# Nanobody replacements against bacterial ribosomal protein uL24

Target, large ribosomal subunit protein uL24: MPTKAELKIKGQPKLRLRQGDQVVIIAGKDKGERGFIAKISPTENRAYVLKDNPENPDAPLPLNAVIKHKKARFQGEKSDRIRIPSPIHVSNLMLIDPESGEPTRVGKRKEAGKTVRFAKKSGKTLNDQPNIDKE

Starting nanobody binder, numbered sequentially along the chain: QVQLQESGGGLVQAGGSLRLSCAASGTDFVFYAWGWYRQAPGKQREWVAGINFKGETEYADFVKGRFTISRDNAKNTVFLQMNSLKPEDTAVYYCNRGSSPDREPPEPWGKGTQVTVSS

The predicted pose of the binder on its target:
């Protein structure tokens, strides 16, 4: 039986999507909406996708969120609505090619000895975001 | 309850480097923009740098080209790499939610981390 470490290494899927990718939701709640991957779990094949919030740029809007009505705890307190982020399975996401703005499948190839991702429709290399550390 | 723990400060000579870290807990770190602020004795706290959820960054003019903000969403940590430090960078450095000088970040603040740059 493989160890927990071996299962973690072997079970890590070959995800084509990464943090910082722009994606479109192709199935389920919020189908057709575009957003950016803020967090991705390769072991669960799920991602949290956020879009810009023009009313509060410091608090982006989660896609696939569940609205929860926060009940008033005492008389006079206002009820509130809370958006609870819910992750989206990667099979329901498709990468948006930053060059063309169109959905695309993602491939891998070698450039200068390094494996890089590319948009299959355009053939363009997909760069990672430099200011977000990867796991 | 949000808890912010800044670290990485210290005493360094002019021209030196330090890397600050901020561990955030009690909040959904990945769903916010984050920033660094600083406060020198007798002065108001001022915004230094910010990073949004997409990793886009902004810097105050007085640190542009010398400091780099970054975030590790898996570790709920925001960083500030400070290079080419000057004595005027001496201050207590704080992190908080918010990536812009135009918006007041929420309470509470952490204790901060002291950066002292000698000439």
């Amino acid at each position: 039986m493989p160890t927990k470490a071996e299962l973690k290494i072997k079970g890590q899927p070959k995800l084509r999507l990464r943090q910082g990718d722009q994606v479109v939701i192709i199935a389920g709640k919020d189908k057709g909406e575009r957003g950016f991957i803020a967090k991705i779990s390769p072991t669960e094949n799920r991602a949290y996708v956020l879009k810009d919030n023009p009313e509060n740029p410091d608090a982006p809007l989660p896609l696939n969120a569940v609205i929860k009505h926060k009940k008033a705890r005492f008389q006079g307190e206002k009820s509130d609505r809370i958006r609870i982020p819910s992750p989206i399975h990667v099979s329901n996401l498709m990468l948006i090619d930053p060059e063309s703005g169109e959905p695309t499948r993602v491939g891998k190839r070698k450039e200068a000895g390094k494996t890089v991702r590319f948009a299959k429709k355009s053939g363009k290399t997909l760069n990672d975001q430099p200011n977000i550390d990867k796991e | 309850q949000v808890q912010l723990q800044e670290s990485g400060g210290g005493l360094v000579q002019a021209g030196g480097s330090l890397r600050l870290s901020c561990a955030a807990s009690g909040t959904d770190f990945v769903f916010y923009a984050w920033g660094w602020y600083r406060q020198a004795p007798g002065k108001q706290r001022e915004w230094v740098a910010g990073i949004n959820f997409k990793g886009e960054t902004e810097y105050a003019d007085f640190v542009k080209g010398r400091f780099t903000i970054s975030r590790d969403n898996a570790k709920n940590t925001v960083f500030l790499q400070m290079n080419s430090l000057k004595p005027e960078d001496t201050a207590v450095y704080y992190c908080n939610r918010g990536s812009s000088p135009d918006r007041e970040p929420p309470e509470p603040w952490g204790k901060g981390t002291q950066v002292t740059v000698s000439s």

All structures and binding changes were computed from modelled interfaces, not measured.

## 1. V30A and S99T

Together, V30A in the binder's CDR1 and S99T in CDR3 improved predicted binding. The smaller alanine lay against target K39, whereas valine had touched A38. Threonine kept serine's backbone hydrogen bond to target D58 but lacked its side-chain bond. These contacts did not explain the gain, and neither replacement was tested alone. Both entered the working design.

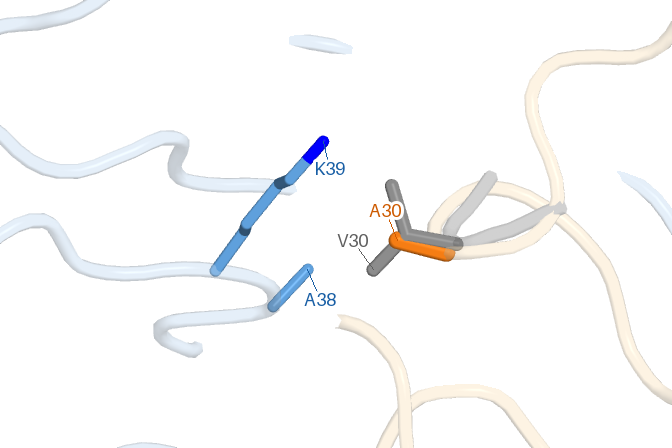
V30A near target A38 and K39, with the old side chain gray, the new one orange and target residues blue. Here and below, any dashes link polar atoms that lie close in one sampled model; some don't hold up in repeat predictions, and the text doesn't count them.

## 2. G98Y

G98Y in CDR3 was predicted to diminish binding sharply. Glycine had only grazed target D58, and with tyrosine no reliable pose emerged. A position with few contacts may still lack room for a large ring. Glycine was retained.

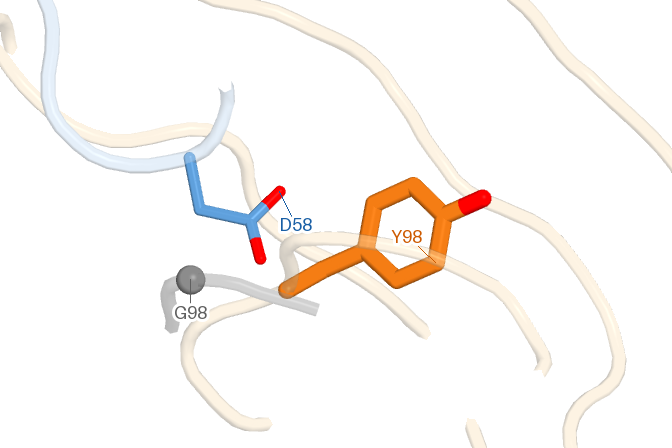
G98Y laid onto the earlier pose beside target D58.

## 3. K54V

With K54V in CDR2, computed binding fell steeply. Lysine had rested against target F36, formed a salt bridge with D52 and hydrogen-bonded to Q129 through its backbone. The variant could not be placed confidently, perhaps because short, uncharged valine could not combine nonpolar reach with charge pairing. Lysine stayed.

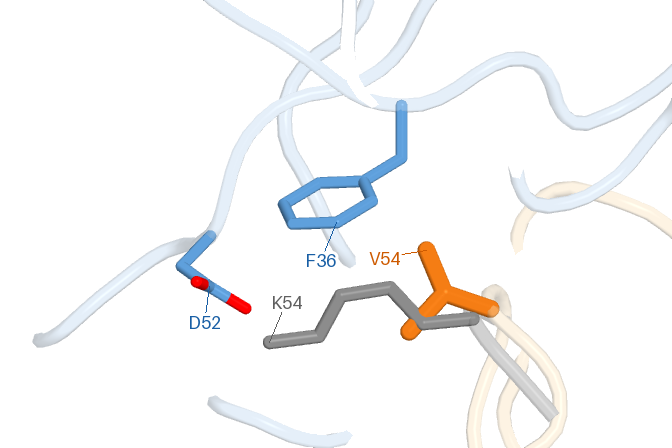
K54V laid onto the earlier pose near target F36 and D52.

## 4. F53Y

F53Y in CDR2 left predicted binding essentially unchanged. Phenylalanine had nestled among target F36, L50, K51, D52 and P60. Tyrosine kept most of this packing and hydrogen-bonded to the backbone and side chain of D52, while binder A30 lost touch with target K39. The new bonds may only have repaid the cost of removing water from the hydroxyl. The working design kept phenylalanine.

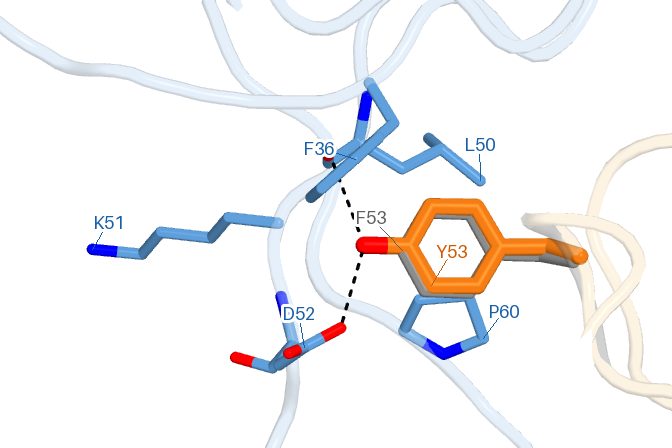
F53Y among target F36, L50, K51, D52 and P60.

## 5. I51F

Computed binding went down with I51F in CDR2. Isoleucine had contacted target N131, but phenylalanine met I132 instead, and the backbone of binder G55 lost its hydrogen bond to N131. The larger ring probably disturbed the fit against the target's tail, and it was not adopted.

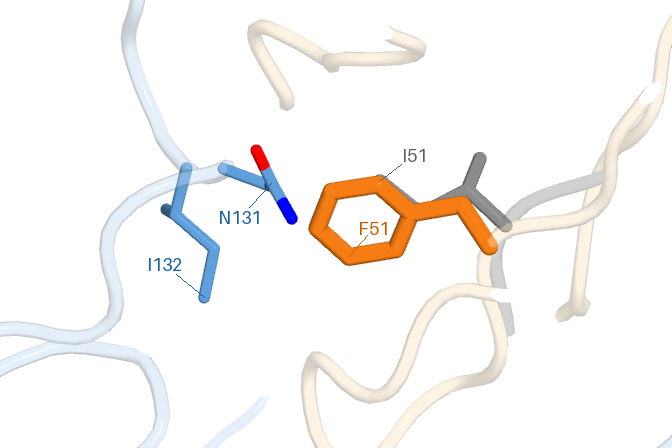
I51F beside target N131 and I132.

## 6. F31Y and T57E

Combining F31Y in CDR1 with T57E in CDR2 greatly reduced predicted binding. Phenylalanine had occupied a hydrophobic patch formed by target Y48, L50 and P85, and threonine had touched N131. The resulting pose was too uncertain to interpret, and this design could not separate the two effects. Both were discarded.

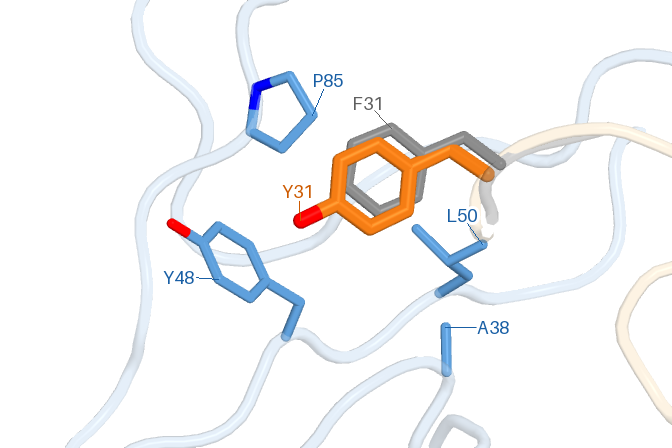
F31Y near target A38, Y48, L50 and P85.

## 7. F31K

F31K was predicted to impair binding severely. The ring that had covered target Y48, L50 and P85 was gone, and no dependable pose remained. A flexible, charged lysine probably suited this nonpolar surface poorly, so phenylalanine stayed.

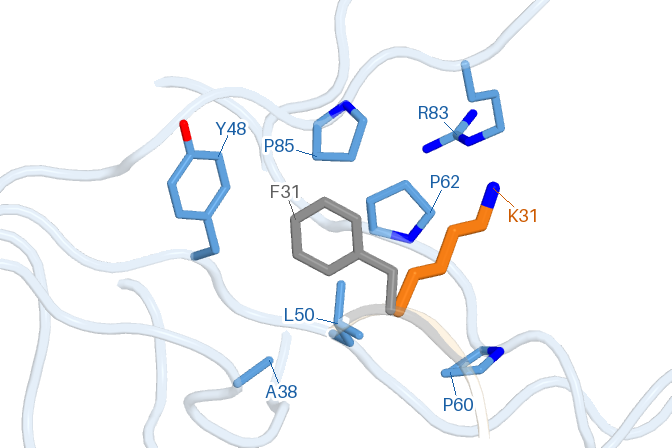
F31K laid onto the earlier pose near target A38, Y48, L50, P60, P62, R83 and P85.

## 8. A33Y

A33Y in CDR1 reduced predicted binding. Alanine had sat against target D58, the two backbones joined by a hydrogen bond. Tyrosine touched P57, D58 and P60 and bonded to the backbone of P57, but the original bond disappeared, as did the contact between binder Y32 and target A59. Close backbone pairing apparently mattered more than added surface, and alanine was kept.

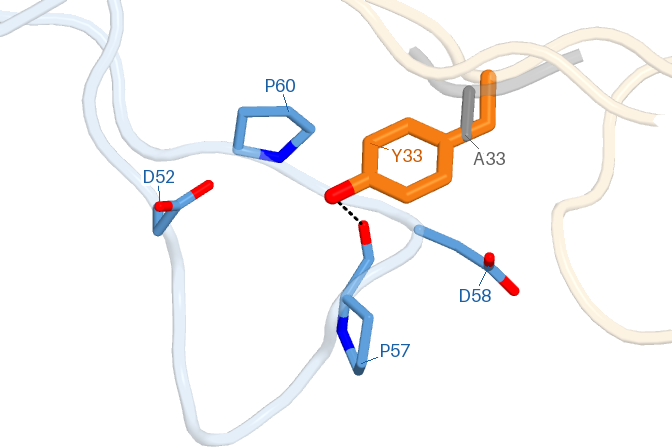
A33Y near target D52, P57, D58 and P60.

## 9. F53M

After F53M, computed binding went down. Methionine still reached target F36 and P60 but gave up phenylalanine's contacts with L50, K51 and D52. Although hydrophobic, its narrow chain seemed unable to fill the site as a flat ring had. The working design was unaltered.

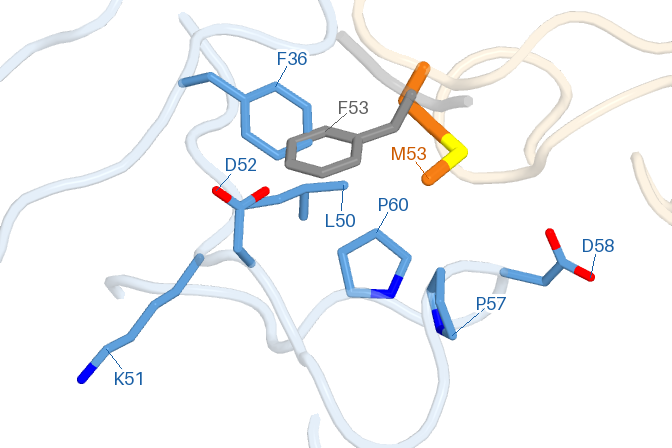
F53M near target F36, L50, K51, D52, P57, D58 and P60.

## 10. K54L and T57P

The CDR2 pair K54L and T57P was predicted to diminish binding greatly. Leucine removed the charge that had paired with target D52, while proline constrained the backbone where threonine had met N131. Either could have contributed, and the model settled on no clear arrangement. Neither was carried forward.

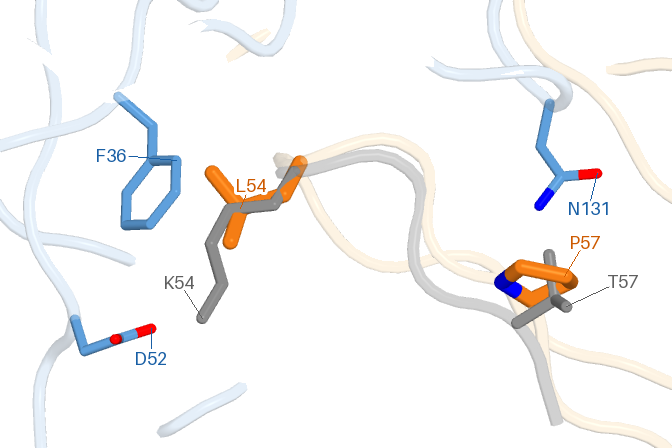
K54L and T57P laid onto the earlier pose near target F36, D52 and N131.

## 11. A30I and F31I

Predicted binding was reduced by A30I with F31I in CDR1. At position 30, isoleucine touched target K39 as alanine had. At position 31, it retained L50 but no longer reached Y48 or P85. That shrunken coverage was the likelier cause, although neither replacement was isolated. Both were dropped.

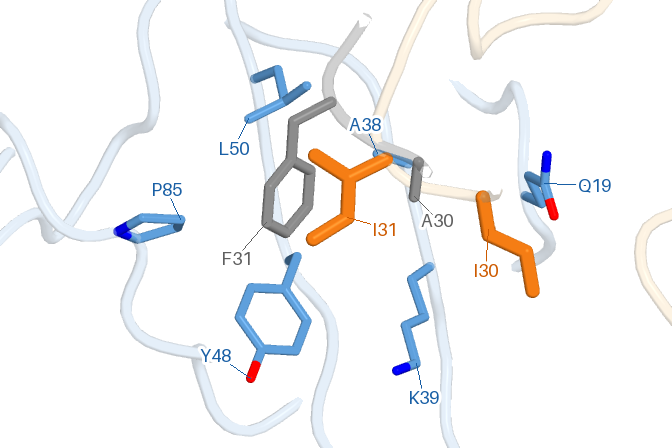
A30I and F31I near target Q19, A38, K39, Y48, L50 and P85.

## 12. F31Y

F31Y alone sent computed binding far down. Where phenylalanine had fitted against target Y48, L50 and P85, tyrosine yielded no trustworthy pose. The added hydroxyl may have lacked space or a polar partner, unlike the one at position 53. This replacement could have accounted for the loss in design 6 without T57E. It was rejected.

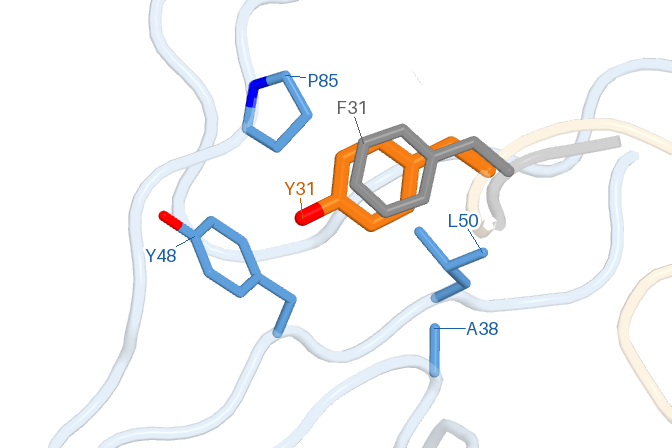
F31Y beside target A38, Y48, L50 and P85.

## 13. F31Y and K54T

Pairing F31Y with K54T strongly reduced predicted binding. It altered the ring facing target Y48, L50 and P85 and removed the charge facing D52, leaving the pose unresolved. Because F31Y alone had done similar damage, little could be inferred about threonine. Neither was kept.

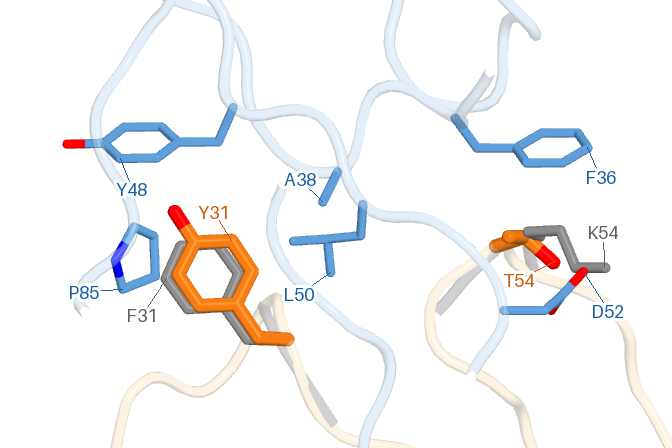
F31Y and K54T laid onto the earlier pose near target F36, A38, Y48, L50, D52 and P85.

## 14. F53W

F53W was predicted to impair binding. Tryptophan touched the same target residues as phenylalanine, namely F36, L50, K51, D52 and P60, and binder N73 gained a backbone hydrogen bond to target D133. The contacts did not account for the decline, though the larger ring may have fitted less comfortably. Phenylalanine remained.

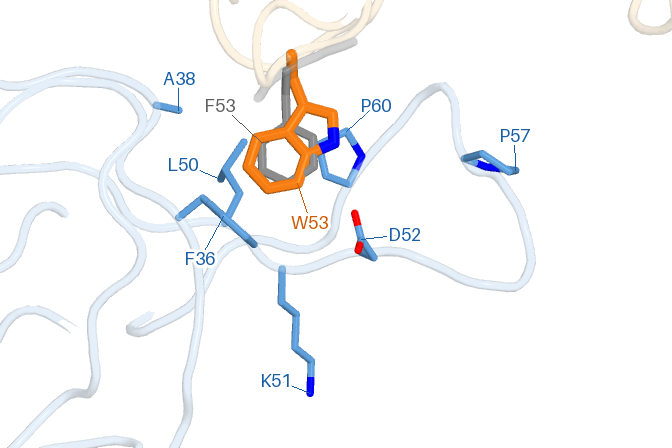
F53W among target F36, A38, L50, K51, D52, P57 and P60.

## 15. F29I

F29I in CDR1 was predicted to boost binding. Neither side chain touched the target consistently, but neighboring binder D28 gained a salt bridge with target K39. The effect was probably indirect, with isoleucine letting the loop present its aspartate more favorably. F29I joined the working design.

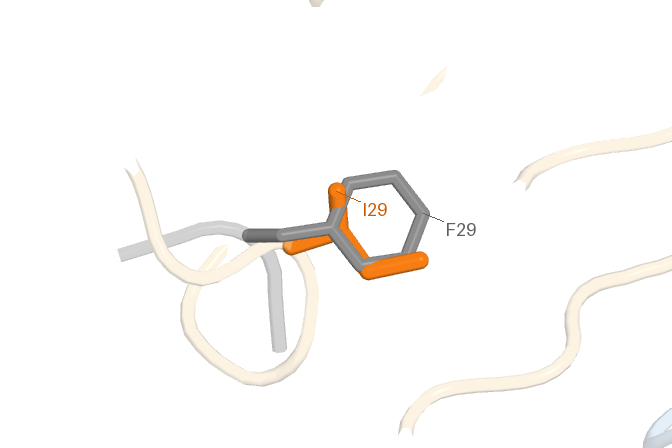
F29I, with no target residue close enough to be drawn.

## 16. Y32D and F53V

With Y32D in CDR1 and F53V in CDR2, computed binding dropped heavily. Tyrosine had leaned on target A59, whereas aspartate merely skimmed A59 and the like-charged D58. Valine kept F36 and P60 and gained a backbone hydrogen bond to Q129, but lost L50, K51 and D52. Binder R103 also stopped packing against target P57 and D58. Lost packing and charge repulsion may both have contributed, and the pair was set aside.

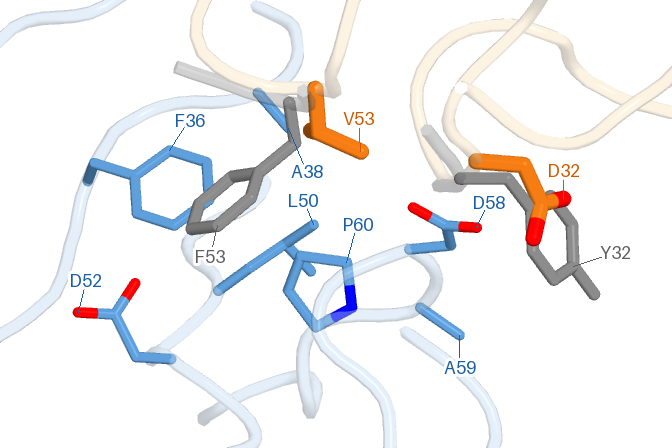
Y32D and F53V near target F36, A38, L50, D52, D58, A59 and P60.

## 17. Y32V and G98H

Y32V in CDR1 with G98H in CDR3 reduced predicted binding. Valine lost tyrosine's contact with target A59 and only brushed D58 and P60, while histidine, like glycine, scarcely met D58. Binder S100 gained hydrogen bonds to target D58, and binder R103 to target N56. However, binder A33 and T99 lost their backbone bonds to D58, and A33 its packing there. The exchange appeared unfavorable, though neither replacement could be blamed alone. Neither was retained.

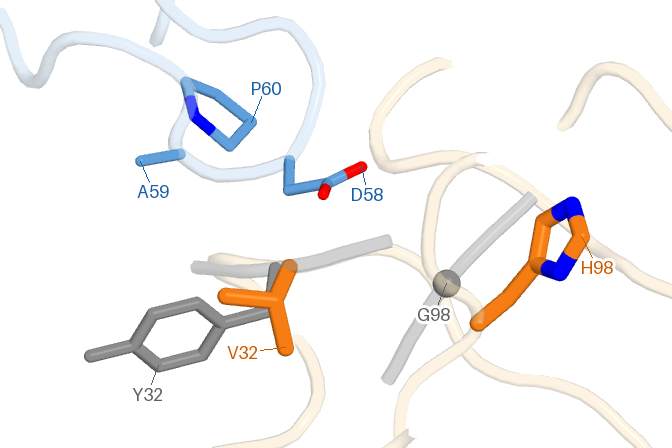
Y32V and G98H near target D58, A59 and P60.

## The final design and what the predictions favored

The best design carried F29I, V30A and S99T. Its predicted binding was greatly improved over the start, with moderate confidence in the modelled interface.

Final nanobody: QVQLQESGGGLVQAGGSLRLSCAASGTDIAFYAWGWYRQAPGKQREWVAGINFKGETEYADFVKGRFTISRDNAKNTVFLQMNSLKPEDTAVYYCNRGTSPDREPPEPWGKGTQVTVSS

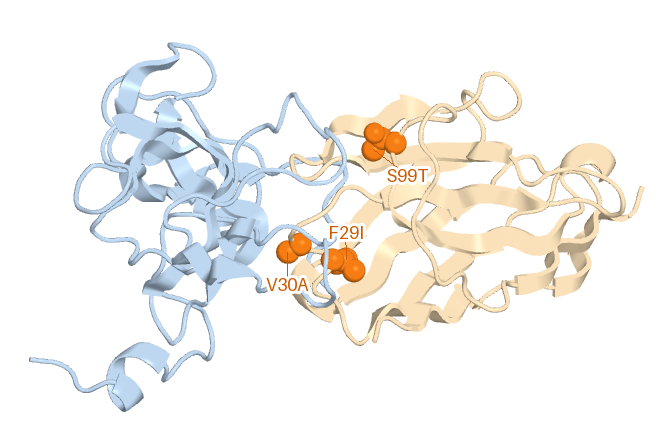
The final complex, with the target pale blue, the binder pale orange and side chains differing from the start as orange spheres.

The predictions favored phenylalanine at binder position 31, against target Y48, L50 and P85, and a similarly sized ring at 53, against F36, L50 and P60. Tyrosine was tolerated at 53 but not at 31. They also favored lysine at 54, beside target D52, and the combination of isoleucine at 29 and alanine at 30, with D28 pairing to target K39.

At the target's P57–A59 loop, the preferred arrangement kept binder A33 and G98 small, Y32 against A59, and T99 and R103 bonded to D58. The target's tail, from N131 to E135, lay along CDR2 and the framework, where I51 was preferred to phenylalanine and binder R71 made backbone bonds to N131 and D133.

The predictions argued against added polarity at 31, smaller side chains or tryptophan at 53, removing the charge at 54, and bulky rings at 33, 51 or 98. New contacts generally did not compensate for disturbed backbone hydrogen bonds.